Nanobody design against a DUF952 domain-containing protein

The site on this target, a DUF952 domain-containing protein from the Terrabacteria group, posed a mixed chemical problem. Acidic side chains lay among aromatic rings and small hydrophobic residues, so a binder had to cover nonpolar surface while leaving the carboxylates with water or hydrogen-bond partners.

Target sequence: MKLTRTIFHITTRREWERALGQREYRAQSLEREGFIHCSTPSQILAVAEAFFSGHRGLVLLCIDPARLTSPLFYEGPEDYSYGYFPHVYGPVNLEAVSAVLPFDPGPDGRFHLPEGVPK

Starting nanobody (VHH): QVQLVESGGGLVQAGGSLRLSCAASGRTDSIYVMAWFRQAPGKEREFVAAVSRSGRTNYADSVKGRFTISRDNAKNTVFLQMNSLKPEDTAVYYCAAHVYRPGQLFYGGYTYWGQGTQVTVSS

Backbone model:
């Protein structure tokens, strides 16, 4: 059984294009909050609907935890029904991003996991 | 609101030890995690160590086995015992607090930061 599943980060296409130029991805939360917020497969759609409803121009970064060079910790209060969330305590090196997929809401206004997500 | 005050920095020779302290005051009942970050000149701020209210700890690989974070919940104080110090540990060390309010769907990150304390390790 594989215990290291793909983790996800929602950002804009513009921010991803900036990361390509900088040769690493840095979310604004890294400076403001100390880490980059990520999600497991079971968490990602709830996060999208809670924080990104109505937004467009979004991409889903699919991140391989085994390739990250920054520290990764799963953190959260025990009373979360969604469990602990992956937090990346530094920039995401581009080699860890295994896929970048369009992630806008569908015509129903809801988010769906796109085809092409690595296993 | 939470205020964080670091102390314990200074000049030490390589191989030596220092103990940093960070006292939290204000609305401390919402503090979930306390952590240390550091920033060396010309470098970005980086994670060092964190400890949750329940005592769970995380360390950056560069400090594992040399640094120990601990917490006194009664005094709302976090400590960083730094042993086997190296010149590359020279930095300003910042205390940070991660707060969580019950009833929030999701929580944010470290929103309170101290002013920092200088640690200088000479060779």
């Amino acid at each position: 059984m594989k215990l290291t599943r793909t983790i996800f980060h929602i950002t804009t296409r513009r921010e991803w294009e900036r990361a390509l130029g900088q040769r690493e991805y840095r979310a604004q939360s890294l400076e403001r909050e100390g880490f980059i917020h990520c999600s497991t497969p079971s968490q990602i759609l709830a996060v999208a609907e809670a924080f990104f409803s109505g937004h467009r121009g979004l991409v889903l970064l699919c991140i391989d935890p085994a390739r990250l060079t920054s520290p990764l910790f799963y953190e959260g209060p025990e009373d979360y029904s969604y469990g602990y969330f992956p937090h990346v305590y530094g920039p995401v090196n581009l080699e860890a991003v295994s896929a970048v997929l369009p992630f806008d809401p569908g015509p129903d206004g809801r988010f769906h996991l796109p085809e092409g997500v690595p296993k | 609101q939470v205020q964080l005050v670091e102390s314990g920095g200074g000049l030490v020779q390589a191989g030596g030890s220092l103990r940093l302290s960070c006292a939290a005051s204000g609305r401390t009942d919402s503090i979930y995690v306390m952590a240390w970050f550091r920033q060396a000149p010309g470098k970005e701020r980086e994670f060092v160590a964190a400890v949750s209210r329940s005592g769970r700890t995380n360390y950056a690989d560069s400090v594992k086995g040399r640094f120990t974070i601990s917490r006194d919940n009664a005094k709302n104080t976090v400590f960083l015992q730094m042993n086997s110090l190296k010149p590359e540990d020279t930095a300003v060390y910042y205390c940070a607090a991660h707060v969580y309010r019950p009833g929030q769907l999701f929580y944010g990150g470290y929103t309170y930061w101290g002013q920092g304390t200088q640690v200088t390790v000479s060779s």

All structures and binding effects described here were computed, and none was measured. Residues are numbered sequentially along each chain, without an antibody numbering scheme. Each mutant was made from, and compared with, the template, meaning the best design up to that point.

1. R56I, in CDR2, was strongly disfavored by the calculation. Binder Arg56 had lain against target Tyr84 and hydrogen-bonded to it, whereas the mutant could not be placed reliably on the target. Isoleucine is shorter and branches next to the backbone, so it may have lacked the reach or flexibility to meet that ring. The starting design remained the template.

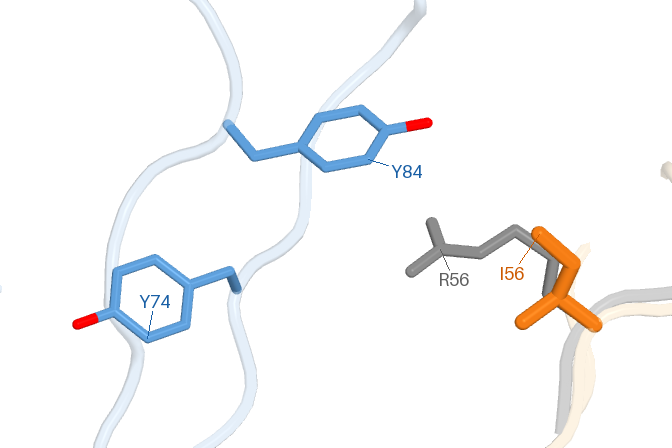
R56I is overlaid on the template's pose near target Tyr74 and Tyr84, with the old side chain gray, the new one orange and target residues blue. Each close-up shows one of several predicted models, with close polar atoms joined by dashes; the description keeps to bonds found in a majority of the models.

2. F106M, in CDR3, left predicted affinity about the same and was not kept. Binder Phe106 had rested on a hydrophobic patch formed by target Val47, Ala50, Phe51 and Phe85. Methionine retained only Phe51 of these, but its backbone hydrogen-bonded to target Tyr80. An aromatic ring therefore seemed dispensable here.

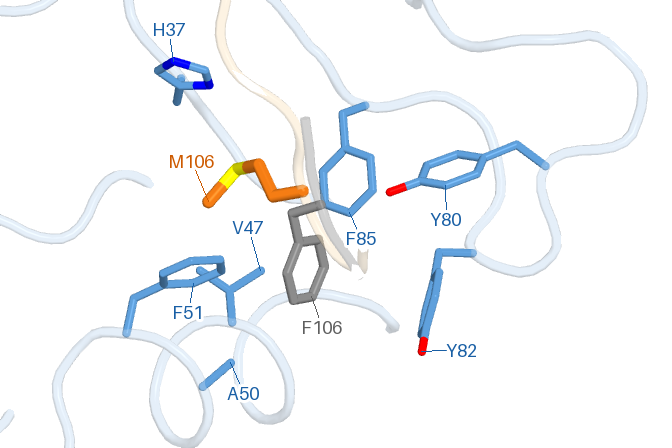
F106M is shown with target Val47, Ala50, Phe51, Tyr80 and Phe85.

3. V33L+R56M+F106P gave a predicted gain and became the template. In CDR1, Leu33 reached target Glu75, where valine had made no steady contact. Met56 stayed against target Tyr84 without arginine's hydrogen bond. Pro106 kept target Phe85 and exchanged the rest of the hydrophobic patch for Pro77 and Tyr80. Binder Asn58 also gained a hydrogen bond to target Glu75, while binder Leu105 and Tyr107 picked up target Tyr80 and His37, respectively. Proline may have stiffened CDR3 in a useful shape, but no single change could be credited.

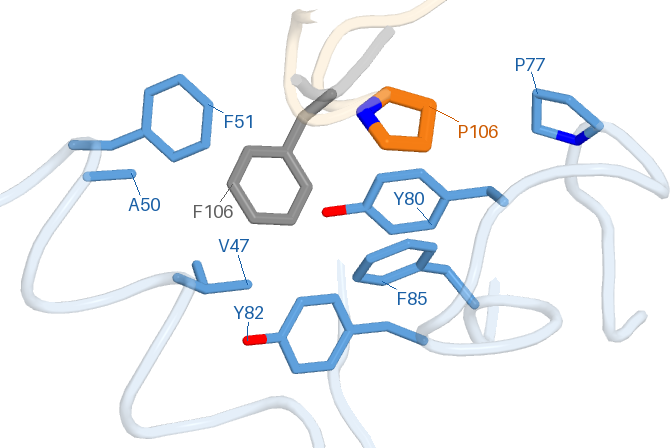
F106P is shown among target Val47, Phe51, Pro77, Tyr80 and Phe85.

4. With H98R, in CDR3, predicted affinity decreased sharply. Arginine preserved histidine's contact with target Phe35 and added a hydrogen bond to target His87, while the bond between binder Asn58 and target Glu75 disappeared. Placing a charge near aromatic surface without an acidic partner may have been costly, although the contacts did not clearly account for so large a loss.

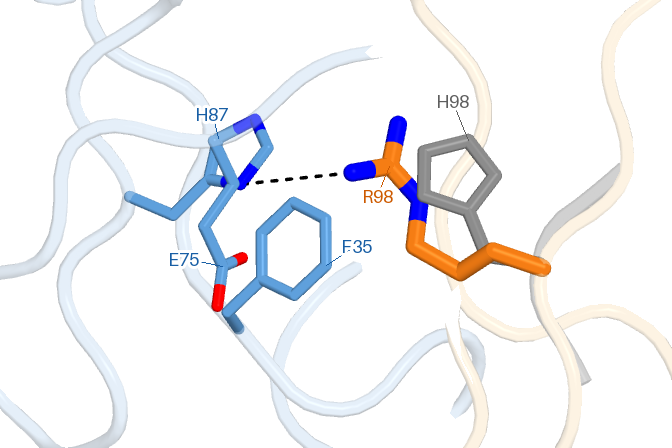
H98R is shown with target Phe35, Glu75 and His87.

5. A50P+S54D+L105I was computed to be unfavorable. Binder position 50, in CDR2, only grazed the target as either alanine or proline. Binder Ser54 had hydrogen-bonded to target Glu78, and aspartate instead put a negative charge beside that carboxylate. In CDR3, Ile105 stayed on the hydrophobic patch, gaining target Ala46 and losing Tyr80. The framework added contacts with target Pro71 and Arg32, but binder Asn58 lost its hydrogen bond. Charge repulsion was a plausible cause, though it was not tested alone.

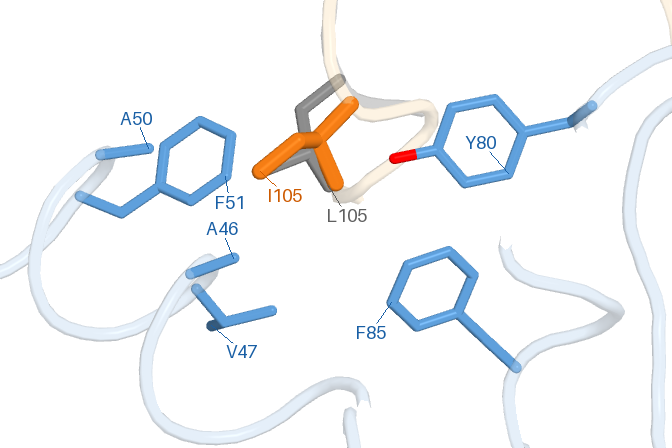
L105I is shown against target Ala46, Val47, Phe51, Tyr80 and Phe85.

6. Y110W, in CDR3, increased predicted affinity and was carried forward. Binder Tyr110 had touched target Glu33, Phe35 and Tyr89, hydrogen-bonding to Tyr89 and, backbone to backbone, to Glu33. Tryptophan made no lasting target contact, and binder Gly109 lost its bond to Glu33 too. In exchange, binder Tyr100 hydrogen-bonded to target Asp79, binder Thr111 met target Glu33, and framework Trp113 bonded to the backbone of target Arg32. The benefit was probably indirect, arising from a resettling of the loop.

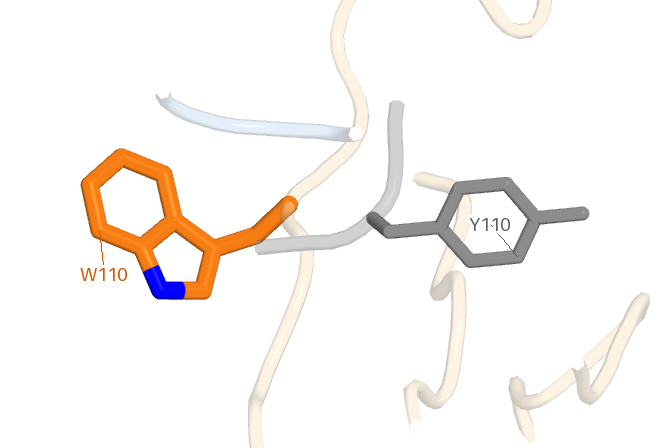
Y110W is shown with the old binder overlaid on the new pose and no target residue near enough to draw.

7. S52A+S54Q+T111N produced a large predicted loss. Both CDR2 serines had hydrogen-bonded to target Glu78. Ala52 had no hydroxyl to offer, and the longer Gln54, though still touching Glu78, bonded instead to target Tyr84 and the Gly76 backbone. In CDR3, Asn111 added bonds to the backbone of target Arg32 and Glu33, while binder Tyr100 lost its bond to target Asp79. Depriving two carboxylates of partners may have outweighed the new bonds, but the three changes were not separated.

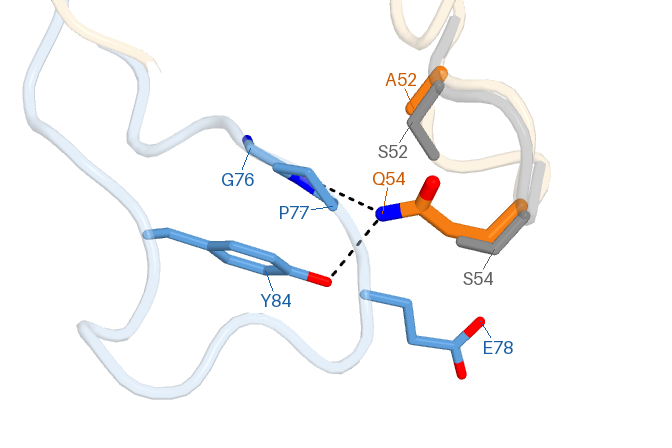
S54Q and S52A are shown beside target Gly76, Pro77, Glu78 and Tyr84.

8. Y100R, in CDR3, was computed to be highly unfavorable. Binder Tyr100 had lain against target Pro77 while hydrogen-bonding to Asp79, and the mutant yielded no dependable binding geometry. Although arginine can pair with aspartate, positive charge apparently could not replace a flat ring that covered proline and also presented a hydroxyl.

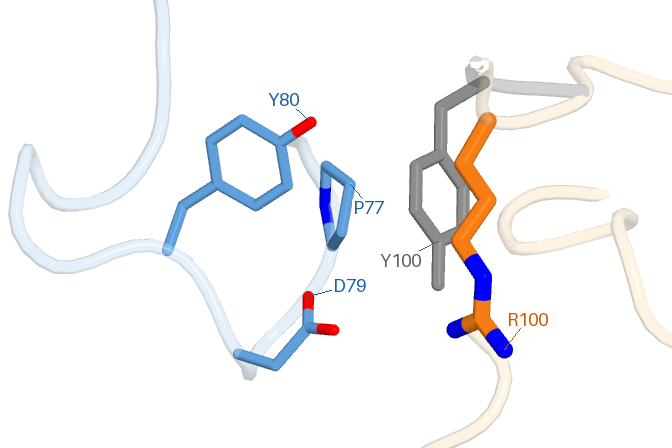
Y100R is overlaid on the template's pose near target Pro77, Asp79 and Tyr80.

9. The calculation strongly disfavored Y32D+N58F+T111Y. In the template, CDR1 Tyr32 had covered target Gly76 and Pro77, CDR2 Asn58 had touched target Phe73 and bonded to Glu75, and CDR3 Thr111 had met target Glu33. The mutant's placement was too uncertain to assign contacts. An aspartate facing an acidic loop, a missing hydrogen bond or excess bulk at position 111 could each have contributed.

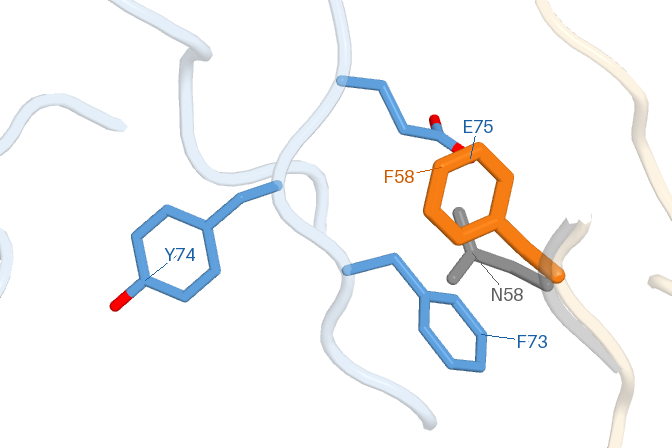
N58F is overlaid on the template's pose beside target Phe73, Tyr74 and Glu75.

10. M56R, a return to the starting residue, made little difference to predicted affinity, so methionine stayed. Both side chains lay against target Tyr84, and arginine added a hydrogen bond to the backbone of target Tyr74. Together with the isoleucine result, this suggested that a long, flexible chain mattered more than charge. It also hinted that the predicted gain in mutant 3 owed more to the other two changes.

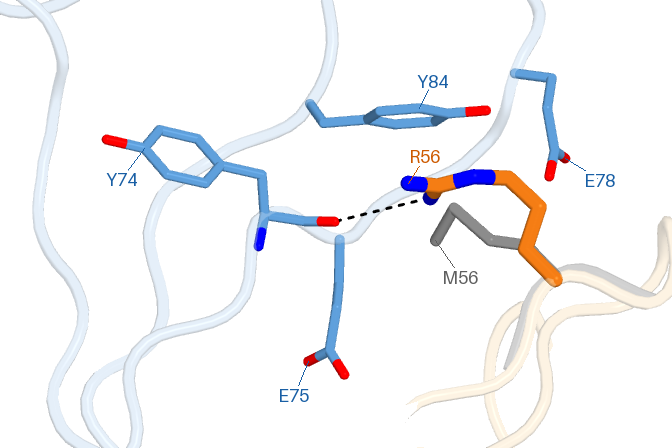
M56R is shown with target Tyr74, Glu75, Glu78 and Tyr84.

11. For Y32A+P106V+Y107Q, predicted affinity decreased steeply, and no trustworthy complex emerged. Alanine removed the ring that had covered target Gly76 and Pro77, and valine relaxed the backbone where proline had met target Pro77, Tyr80 and Phe85. Glutamine put a polar amide in place of binder Tyr107, which in this template sat against target His37, Val47 and Phe51. Lost aromatic packing and a looser loop were both possible explanations.

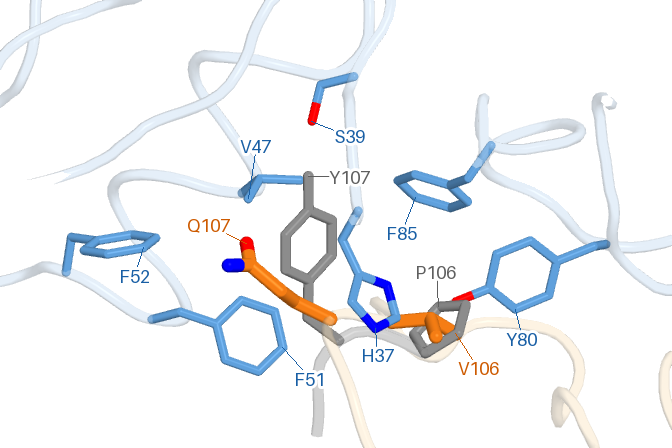
Y107Q and P106V are shown with target His37, Val47, Phe51, Tyr80 and Phe85.

12. Y100F+P106A+Y107M, all in CDR3, brought a large predicted loss. Phenylalanine lacked the hydroxyl for bonding to target Asp79, alanine gave up proline's rigid ring, and methionine replaced the aromatic face that had met target His37, Val47 and Phe51. With no reliable pose, blame could not be divided, but nonpolar character alone seemed insufficient across these positions.

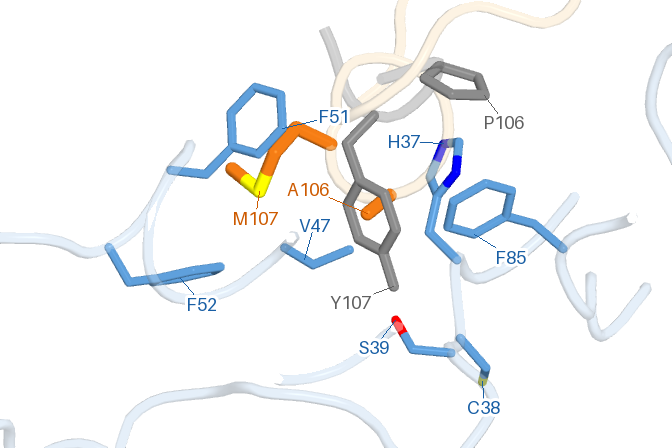
Y107M and P106A are shown with target His37, Val47, Phe51 and Phe85.

13. L105R was heavily disfavored by the calculation. Binder Leu105 had nestled among target Ala46, Val47, Phe51, Tyr80 and Tyr82. The mutant docked differently, with arginine against target Glu78 and Tyr84 and hydrogen-bonded to the Pro77 backbone. The hydrophobic patch presumably could not accommodate a charged group, and the alternative arrangement did not compensate.

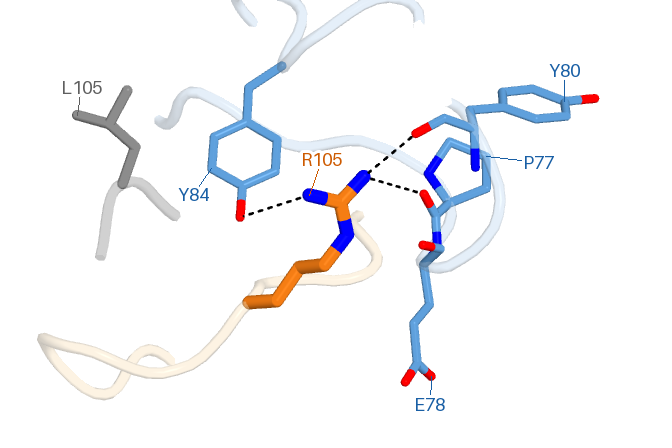
L105R is shown near target Pro77, Glu78, Tyr80 and Tyr84, with the old binder overlaid on the new pose.

14. H98R, now on the template containing Trp110, was computed to be roughly neutral and was not adopted. Arginine again kept the contact with target Phe35, but this time formed a salt bridge with target Glu33, whose backbone also gained a bond from binder Thr111. Binder Asn58 lost its bond to target Glu75 just as in mutant 4, so that loss could not explain the difference. Finding a countercharge may have made arginine tolerable.

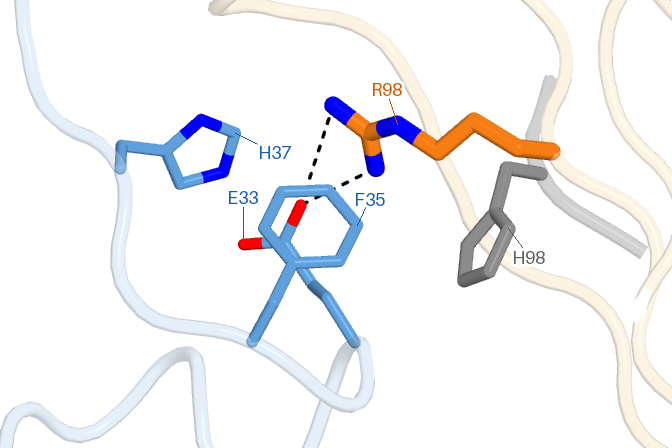
H98R is shown with target Glu33, Phe35 and His37.

15. A50Y, in CDR2, led to a large decrease in predicted affinity. Binder Ala50 had only brushed target Glu75 and Tyr89, and the mutant had no well-defined position on the target. Alanine's light contact probably did not mean there was room to spare, and tyrosine may have crowded the target or neighboring binder residues.

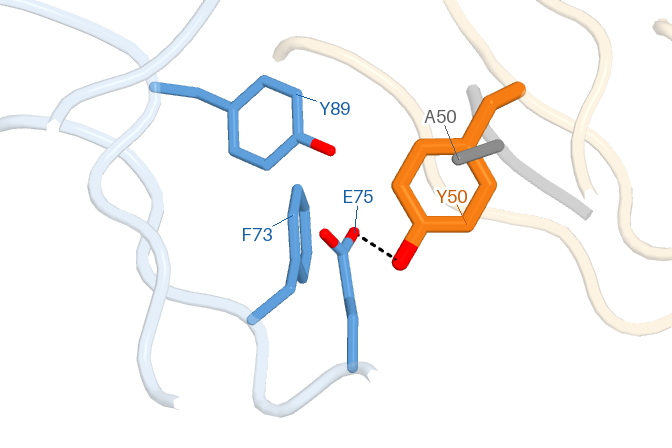
A50Y is shown with target Phe73, Glu75 and Tyr89.

The best design overall was mutant 6, carrying V33L+R56M+F106P+Y110W. It was strongly favored over the start by the calculation, and its interface was modelled with confidence.

Final sequence: QVQLVESGGGLVQAGGSLRLSCAASGRTDSIYLMAWFRQAPGKEREFVAAVSRSGMTNYADSVKGRFTISRDNAKNTVFLQMNSLKPEDTAVYYCAAHVYRPGQLPYGGWTYWGQGTQVTVSS

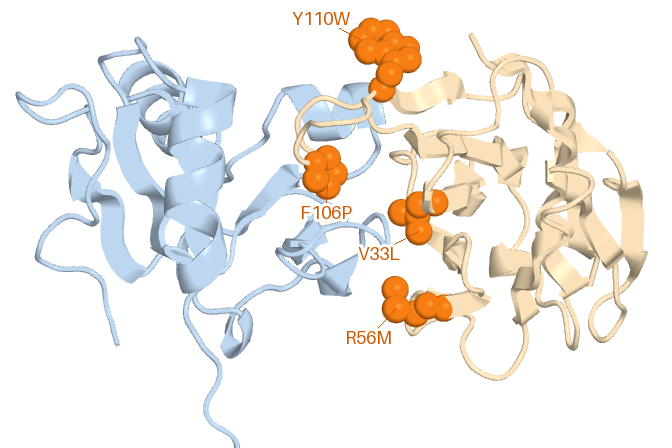
The whole final complex is shown with the target pale blue, the binder pale orange and the side chains that differ from the start as orange spheres.

The predictions favored a CDR3 that fitted closely against the target's nonpolar surface: Leu105 on the patch around target Val47 and Phe51, Pro106 against target Pro77, Tyr80 and Phe85, and aromatic Tyr107 beside target His37. Along the acidic loop, they favored binder Tyr32 and Tyr100 over target Pro77, with hydroxyls from binder Ser52 and Ser54 serving target Glu78 and that of Tyr100 serving target Asp79. Several of these preferences rested on combined changes, as did the case for binder Leu33 and Asn58 beside target Glu75. Single changes supported methionine or arginine at binder position 56 and tryptophan at 110, the latter apparently acting through its neighbors. Framework Phe37 and Phe47 on target Tyr89, and the salt bridge from binder Glu44 to target Arg26, were present at both start and finish but never varied.

The calculation argued against isoleucine at binder position 56, a bulky ring at 50, and arginine at 100 or 105, or at 98 without an acidic partner. Less certainly, it disfavored new acidic side chains facing the target's acidic loop. Added hydrogen bonds alone were a poor guide to predicted affinity.